Student: The target is a bacterial peptidase family U32 C-terminal domain-containing protein, possibly just one domain of it: MIMADKKVGKVSHYYNHLGVAIIEVKSPFSVGDTLKFVKHGTGEELFQQAISSIQEEHKQLEKAAKGQSVGVKVDKIVHEGVEVYKI

The starting binder is a nanobody: QVQLVEYGGGSVQAGGYLRLSCVASGSSSPIVEMGWYRQAPGKERELVASIFLSGDTNYADSVKGRFTISRDNAKNTVYLQMNSLKPEDTAVYYCAALLFEGYLRRYWGQGTQVTVSS

How does it sit on the target?

Tutor: The structures and the effects on binding are all computed, and none has been tested experimentally. Numbering runs sequentially along each chain, without an antibody scheme.

The nanobody covers several strands and adjoining loops. In its CDR2 loop, F52 rests on target E24, G67 and Q68, L53 and S54 hydrogen-bond to target E24, and D56 forms salt bridges with target K10 and K26. In CDR1, E33 hydrogen-bonds to target S69. In CDR3, F100 lies against target Y15, L18, V20 and I22, Y103 against target Q55 and H58, and L104 against target I22, E56 and V70, while R106 pairs with target E56 and E57.

Student: What does F100V/Y103Q do to the binder?

Tutor: Predicted binding is weaker than for the start. Both CDR3 rings give way to smaller side chains, and the variant cannot be placed reliably. Reduced coverage around target Y15 and H58 may be the cause.

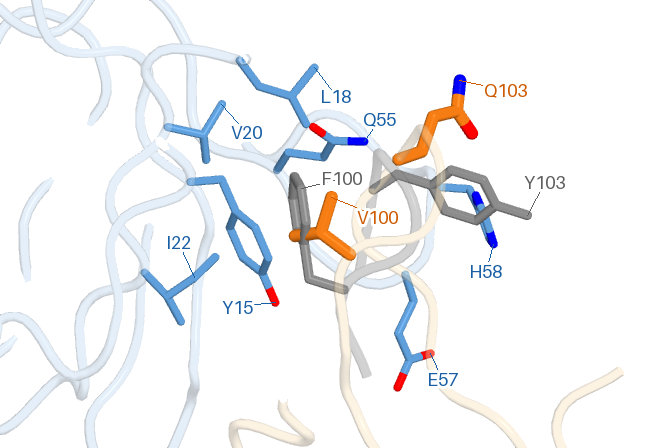
F100V/Y103Q near target Y15, I22 and H58, with old side chains gray, new ones orange and target residues blue. Here and below, any dashes link polar atoms that lie close in one sampled model; some don't hold up in repeat predictions, and the text doesn't count them.

Student: And D56G/L104Y?

Tutor: It is predicted to impair binding, and no dependable pose emerges. Glycine cannot keep the salt bridges to target K10 and K26, and tyrosine may be too bulky for leucine's place against target I22 and V70.

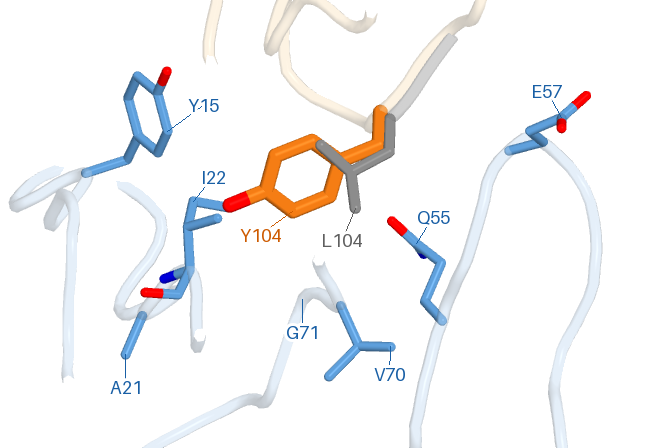
L104Y, overlaid on the earlier pose, near target I22, E57 and V70.

Student: What about S28D/V32Y in CDR1?

Tutor: Predicted affinity increases, making this the best design so far. Binder V32 only grazes the target, whereas Y32 reaches target H13, Y15 and I22 and hydrogen-bonds to Y15. Binder position 28 makes no lasting contact either way, so the larger ring is the likelier contributor, though the edits are not separated.

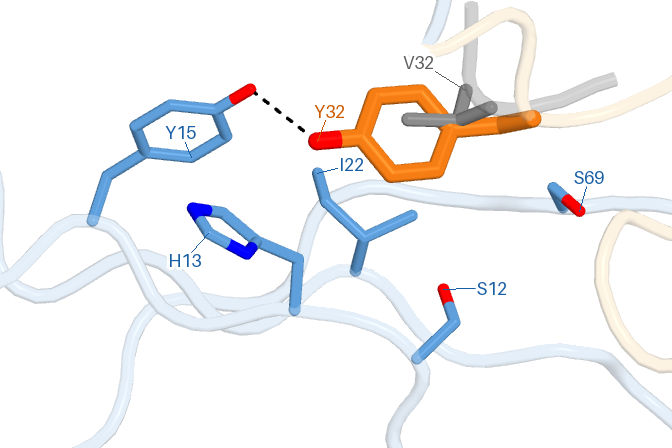
V32Y beside target H13, Y15 and I22.

Student: Keeping those, what happens with N58S?

Tutor: This edit is predicted to boost binding and is carried forward. The CDR2 asparagine rests on target G67, while serine only brushes target K66 and G67. Elsewhere, binder Y37 gains a hydrogen bond to target Q68, and binder L47 and R105 meet target G67 and E57, respectively. Perhaps the smaller side chain lets its neighbors settle closer.

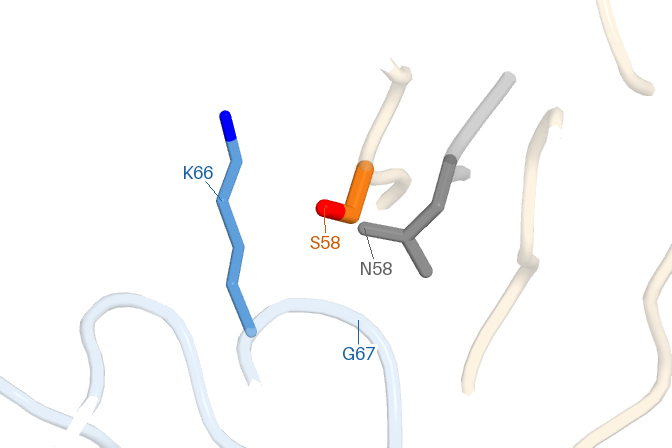
N58S beside target K66 and G67.

Student: How does Y32V/E33Q compare?

Tutor: Predicted binding is weaker than for the best design so far. Returning to valine gives up the contact with target H13 and the hydrogen bond to target Y15. Binder Q33 keeps the bonds to target S69 and adds one to the backbone of G67, which points toward the missing tyrosine as the cost.

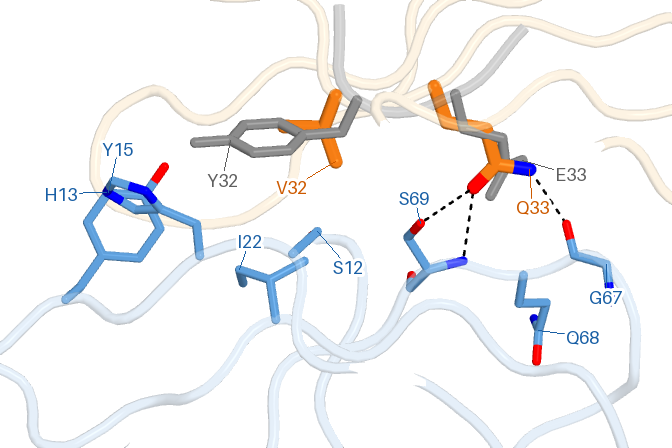
Y32V/E33Q near target H13, Y15, G67 and S69.

Student: What about F52L/L104W?

Tutor: Predicted affinity decreases sharply, and the binder's placement becomes uncertain. CDR2 loses the flat ring lying on target E24, G67 and Q68, while CDR3 must fit a much larger group near target I22 and V70. Either could spoil the fit.

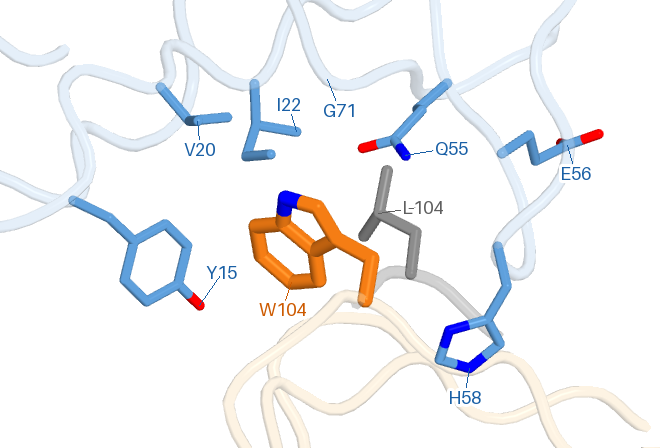
L104W among target Y15, I22 and E56.

Student: And F52Y/L98P?

Tutor: This variant is predicted to diminish binding greatly. Without a trustworthy pose, I can only suggest that the added hydroxyl is hard to accommodate near target E24 and G67, or that proline distorts CDR3 where leucine touches target S69.

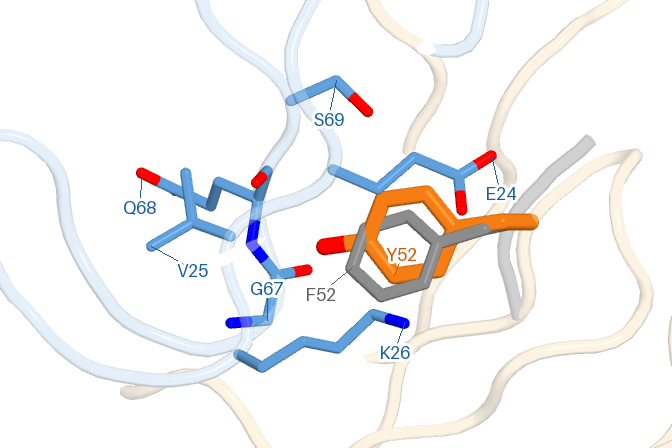
F52Y, overlaid on the earlier pose, near target E24, G67 and Q68.

Student: What happens with F52G/S54R, both in CDR2?

Tutor: Predicted binding is far weaker, with no reliable arrangement of the complex. Glycine removes the ring altogether, and a long arginine replaces the serine that hydrogen-bonds to target E24. Offering that glutamate an opposite charge apparently cannot compensate for the altered shape.

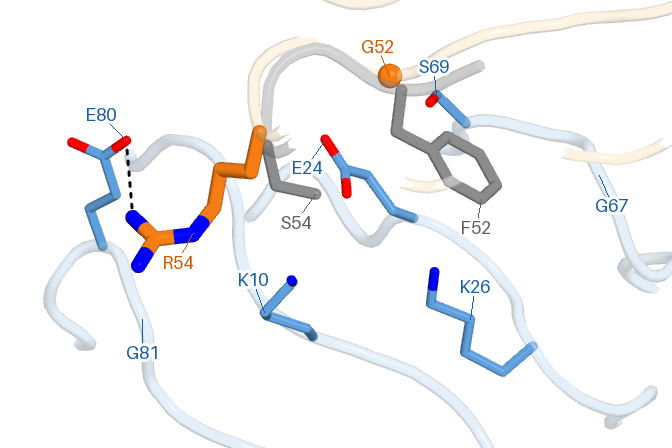
F52G/S54R near target K10, E24, K26 and G67.

Student: How about F100Y/Y103F?

Tutor: It is predicted to impair binding severely. Binder Y100 still touches target Y15 but leaves L18 and I22, while binder F103 keeps target H58 and also touches E57. The backbone hydrogen bond between binder L53 and target E24 disappears too. Moving a hydroxyl from one ring to another thus seems to affect the fit beyond CDR3.

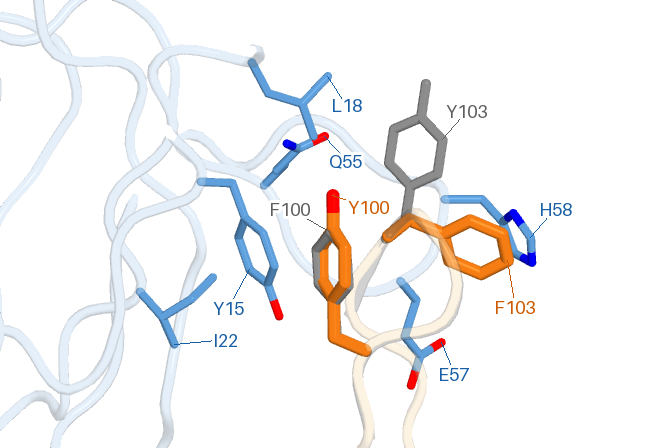
F100Y/Y103F near target Y15, L18, I22 and H58.

Student: What does E33Q/L98Q give?

Tutor: Predicted affinity increases greatly, and both edits join the best design so far. Where leucine simply touches target S69, binder Q98 also hydrogen-bonds to that residue's backbone and to target E56. Binder Q33 trades bonds with target S69 for one to the backbone of G67. Glutamine's amide can donate hydrogen bonds, which plausibly suits this oxygen-rich patch. E33Q also appears in the weaker-scoring Y32V/E33Q variant, so its own contribution is unclear.

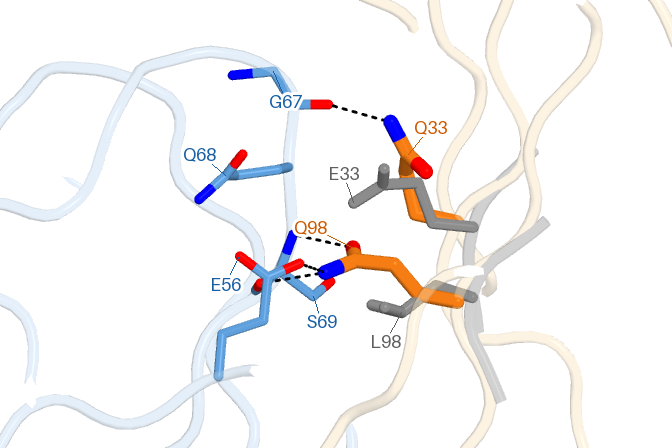
E33Q/L98Q beside target E56, G67, Q68 and S69.

Student: From there, what about M34R/F100E?

Tutor: The pair is predicted to improve binding and is kept. Binder E100 gives up phenylalanine's contacts with target L18 and I22, but stays against Y15 and hydrogen-bonds to it. Binder Y103 also gains a hydrogen bond to target Q55. A polar partner may suit target Y15, although an indirect effect of M34R is possible, since neither residue at that CDR1 position steadily touches the target.

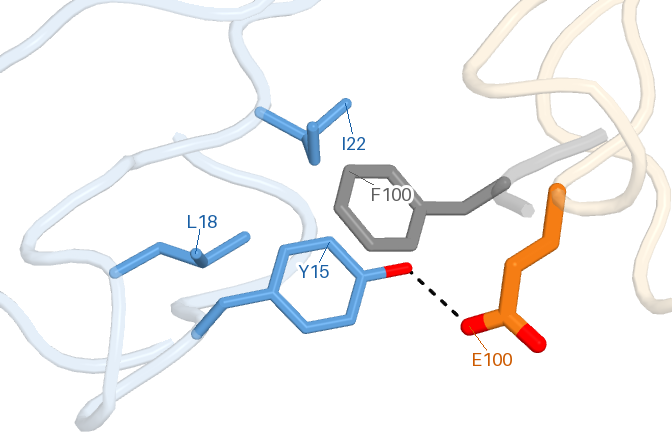
F100E beside target Y15, L18 and I22.

Student: And F52N/L104F?

Tutor: Predicted binding is much weaker, and the pose is unresolved. In the best design so far, binder F52 spans target E24, K26, G67 and Q68, and binder L104 nestles among target I22, E56, S69 and V70. Asparagine probably covers too little of the first patch, and phenylalanine may crowd the second.

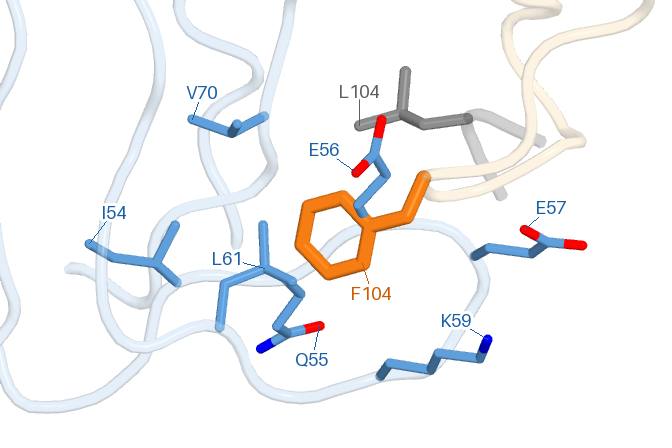
L104F, overlaid on the earlier pose, near target E56, E57 and V70.

Student: What happens with Y32A/Q98L?

Tutor: Predicted affinity decreases steeply, leaving no convincing pose. Alanine is presumably too short to reach target H13, Y15 and I22, and leucine's side chain cannot make glutamine's hydrogen bonds to target E56 and S69.

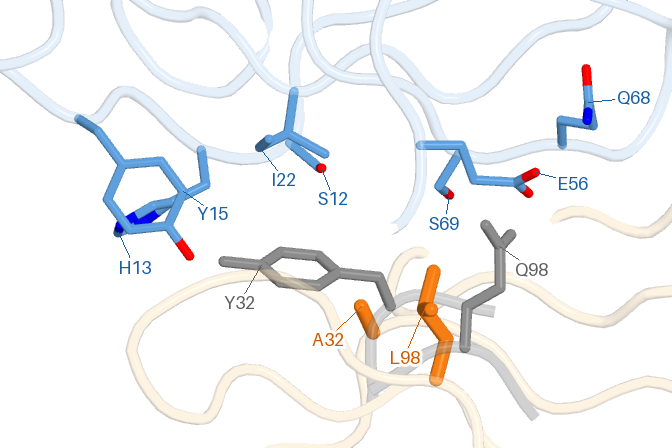
Y32A/Q98L near target H13, Y15, E56 and S69.

Student: How does S54G/L104R fare?

Tutor: It is predicted to diminish binding markedly, and its placement is unreliable. Glycine removes the hydroxyl that bonds to target E24. Arginine might seem suited to target E56 and E57, but it replaces a leucine lying on target I22 and V70, nonpolar residues against which a charge is probably costly.

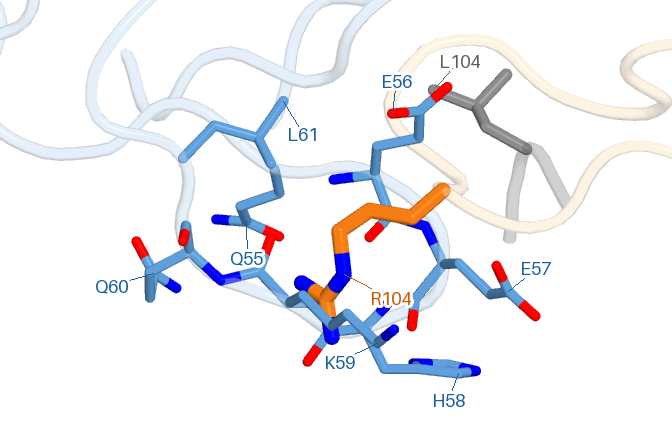
L104R, overlaid on the earlier pose, near target Q55, E56, E57 and H58.

Student: What about Y32V/Q98L?

Tutor: Predicted binding is far weaker, with no well-defined pose. Both positions revert to their starting residues, whose side chains cannot hydrogen-bond to target Y15, E56 or S69. Valine does not rescue the pairing with leucine, which suggests that nonpolar contact alone is insufficient here.

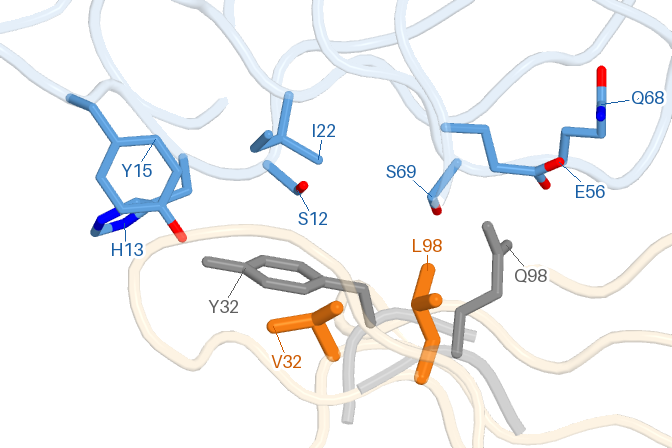
Y32V/Q98L near target Y15, I22, E56 and S69.

Student: And Q33L/L104P?

Tutor: These edits are predicted to impair binding heavily, and the complex cannot be modeled with confidence. Leucine lacks the amide that bonds to the backbone of target G67. Proline may both bend CDR3 and leave the space by target I22 and V70 underfilled.

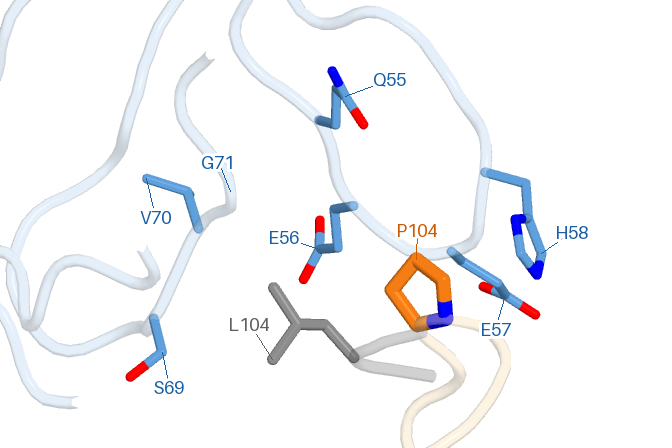
L104P, overlaid on the earlier pose, near target E56, S69 and V70.

Student: What does L53Y/Y103N do?

Tutor: Predicted affinity decreases substantially. Binder L53 makes a backbone hydrogen bond to target E24, whereas Y53 has no stable contact. Binder Y103 engages target Q55, H58 and the backbone of E57, whereas N103 merely skims target Y15. Binder Y32 also loses its bond to target Y15, suggesting a broad shift of the interface.

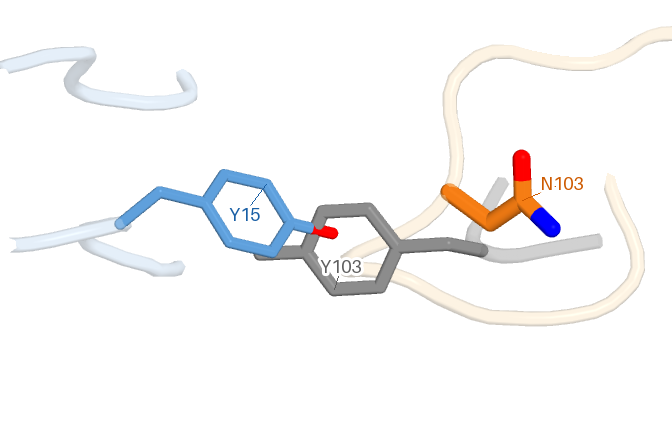
Y103N near target Y15, with the old binder overlaid on the new pose.

Student: How about E100Q/R105L?

Tutor: Predicted binding is much weaker. Binder Q100 hardly meets target Y15, and glutamate's hydrogen bond is gone. Binder L105 still lies against target E57 but cannot form arginine's salt bridge. One or both of these CDR3 charges therefore seem to matter.

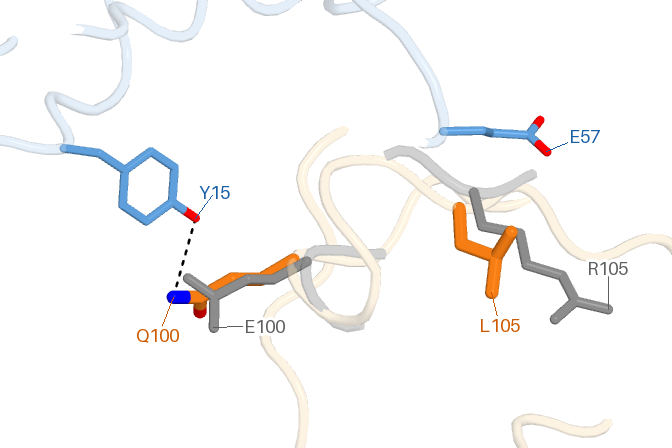
E100Q/R105L beside target Y15 and E57.

Student: And Q33N/R105K?

Tutor: This variant is predicted to diminish binding. Binder N33 retains the bond to the backbone of target G67, while binder K105 touches target E57 without a salt bridge. Arginine's reach and broad charged tip may matter beyond charge alone, though the shorter amide could also contribute.

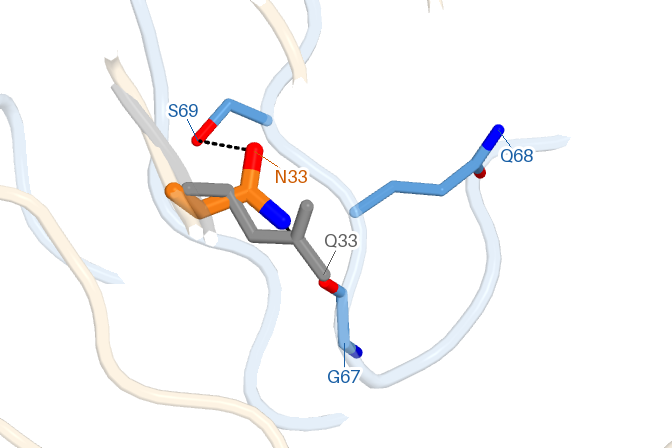
Q33N beside target G67, Q68 and S69.

Student: Which design comes out best overall?

Tutor: The one carrying S28D/V32Y/E33Q/M34R/N58S/L98Q/F100E. Its predicted binding is far stronger than the start's, and its interface is modeled with confidence. Its sequence is: QVQLVEYGGGSVQAGGYLRLSCVASGSDSPIYQRGWYRQAPGKERELVASIFLSGDTSYADSVKGRFTISRDNAKNTVYLQMNSLKPEDTAVYYCAAQLEEGYLRRYWGQGTQVTVSS

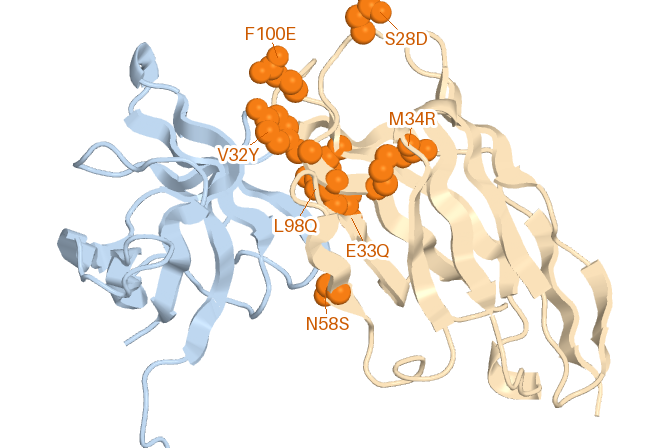
The whole final complex, with the target pale blue, the binder pale orange and side chains that differ from the start as orange spheres.

Student: What does this target want from a binder?

Tutor: The predictions favor closely fitted nonpolar contacts surrounded by hydrogen bonds. On the binder, that means phenylalanine at 52 over target E24 and G67, leucine at 104 against target I22 and V70, tyrosine at 32 by target H13 and Y15, and tyrosine at 103 by target Q55 and H58.

Around these, they favor binder glutamines at 33 and 98 for the target backbone at G67 and S69, glutamate at 100 for target Y15, L53 and S54 for target E24, and a small serine at 58. Charges are matched locally, with binder D56 facing target K10 and K26, and binder R105 and R106 facing target E57 and E56.

They disfavor replacing binder F52 or L104, shrinking either tyrosine, and removing the polar groups that pair with the target, even through conservative edits. Since only N58S is examined alone, the preferences at the other positions remain inferences from paired edits and modeled contacts.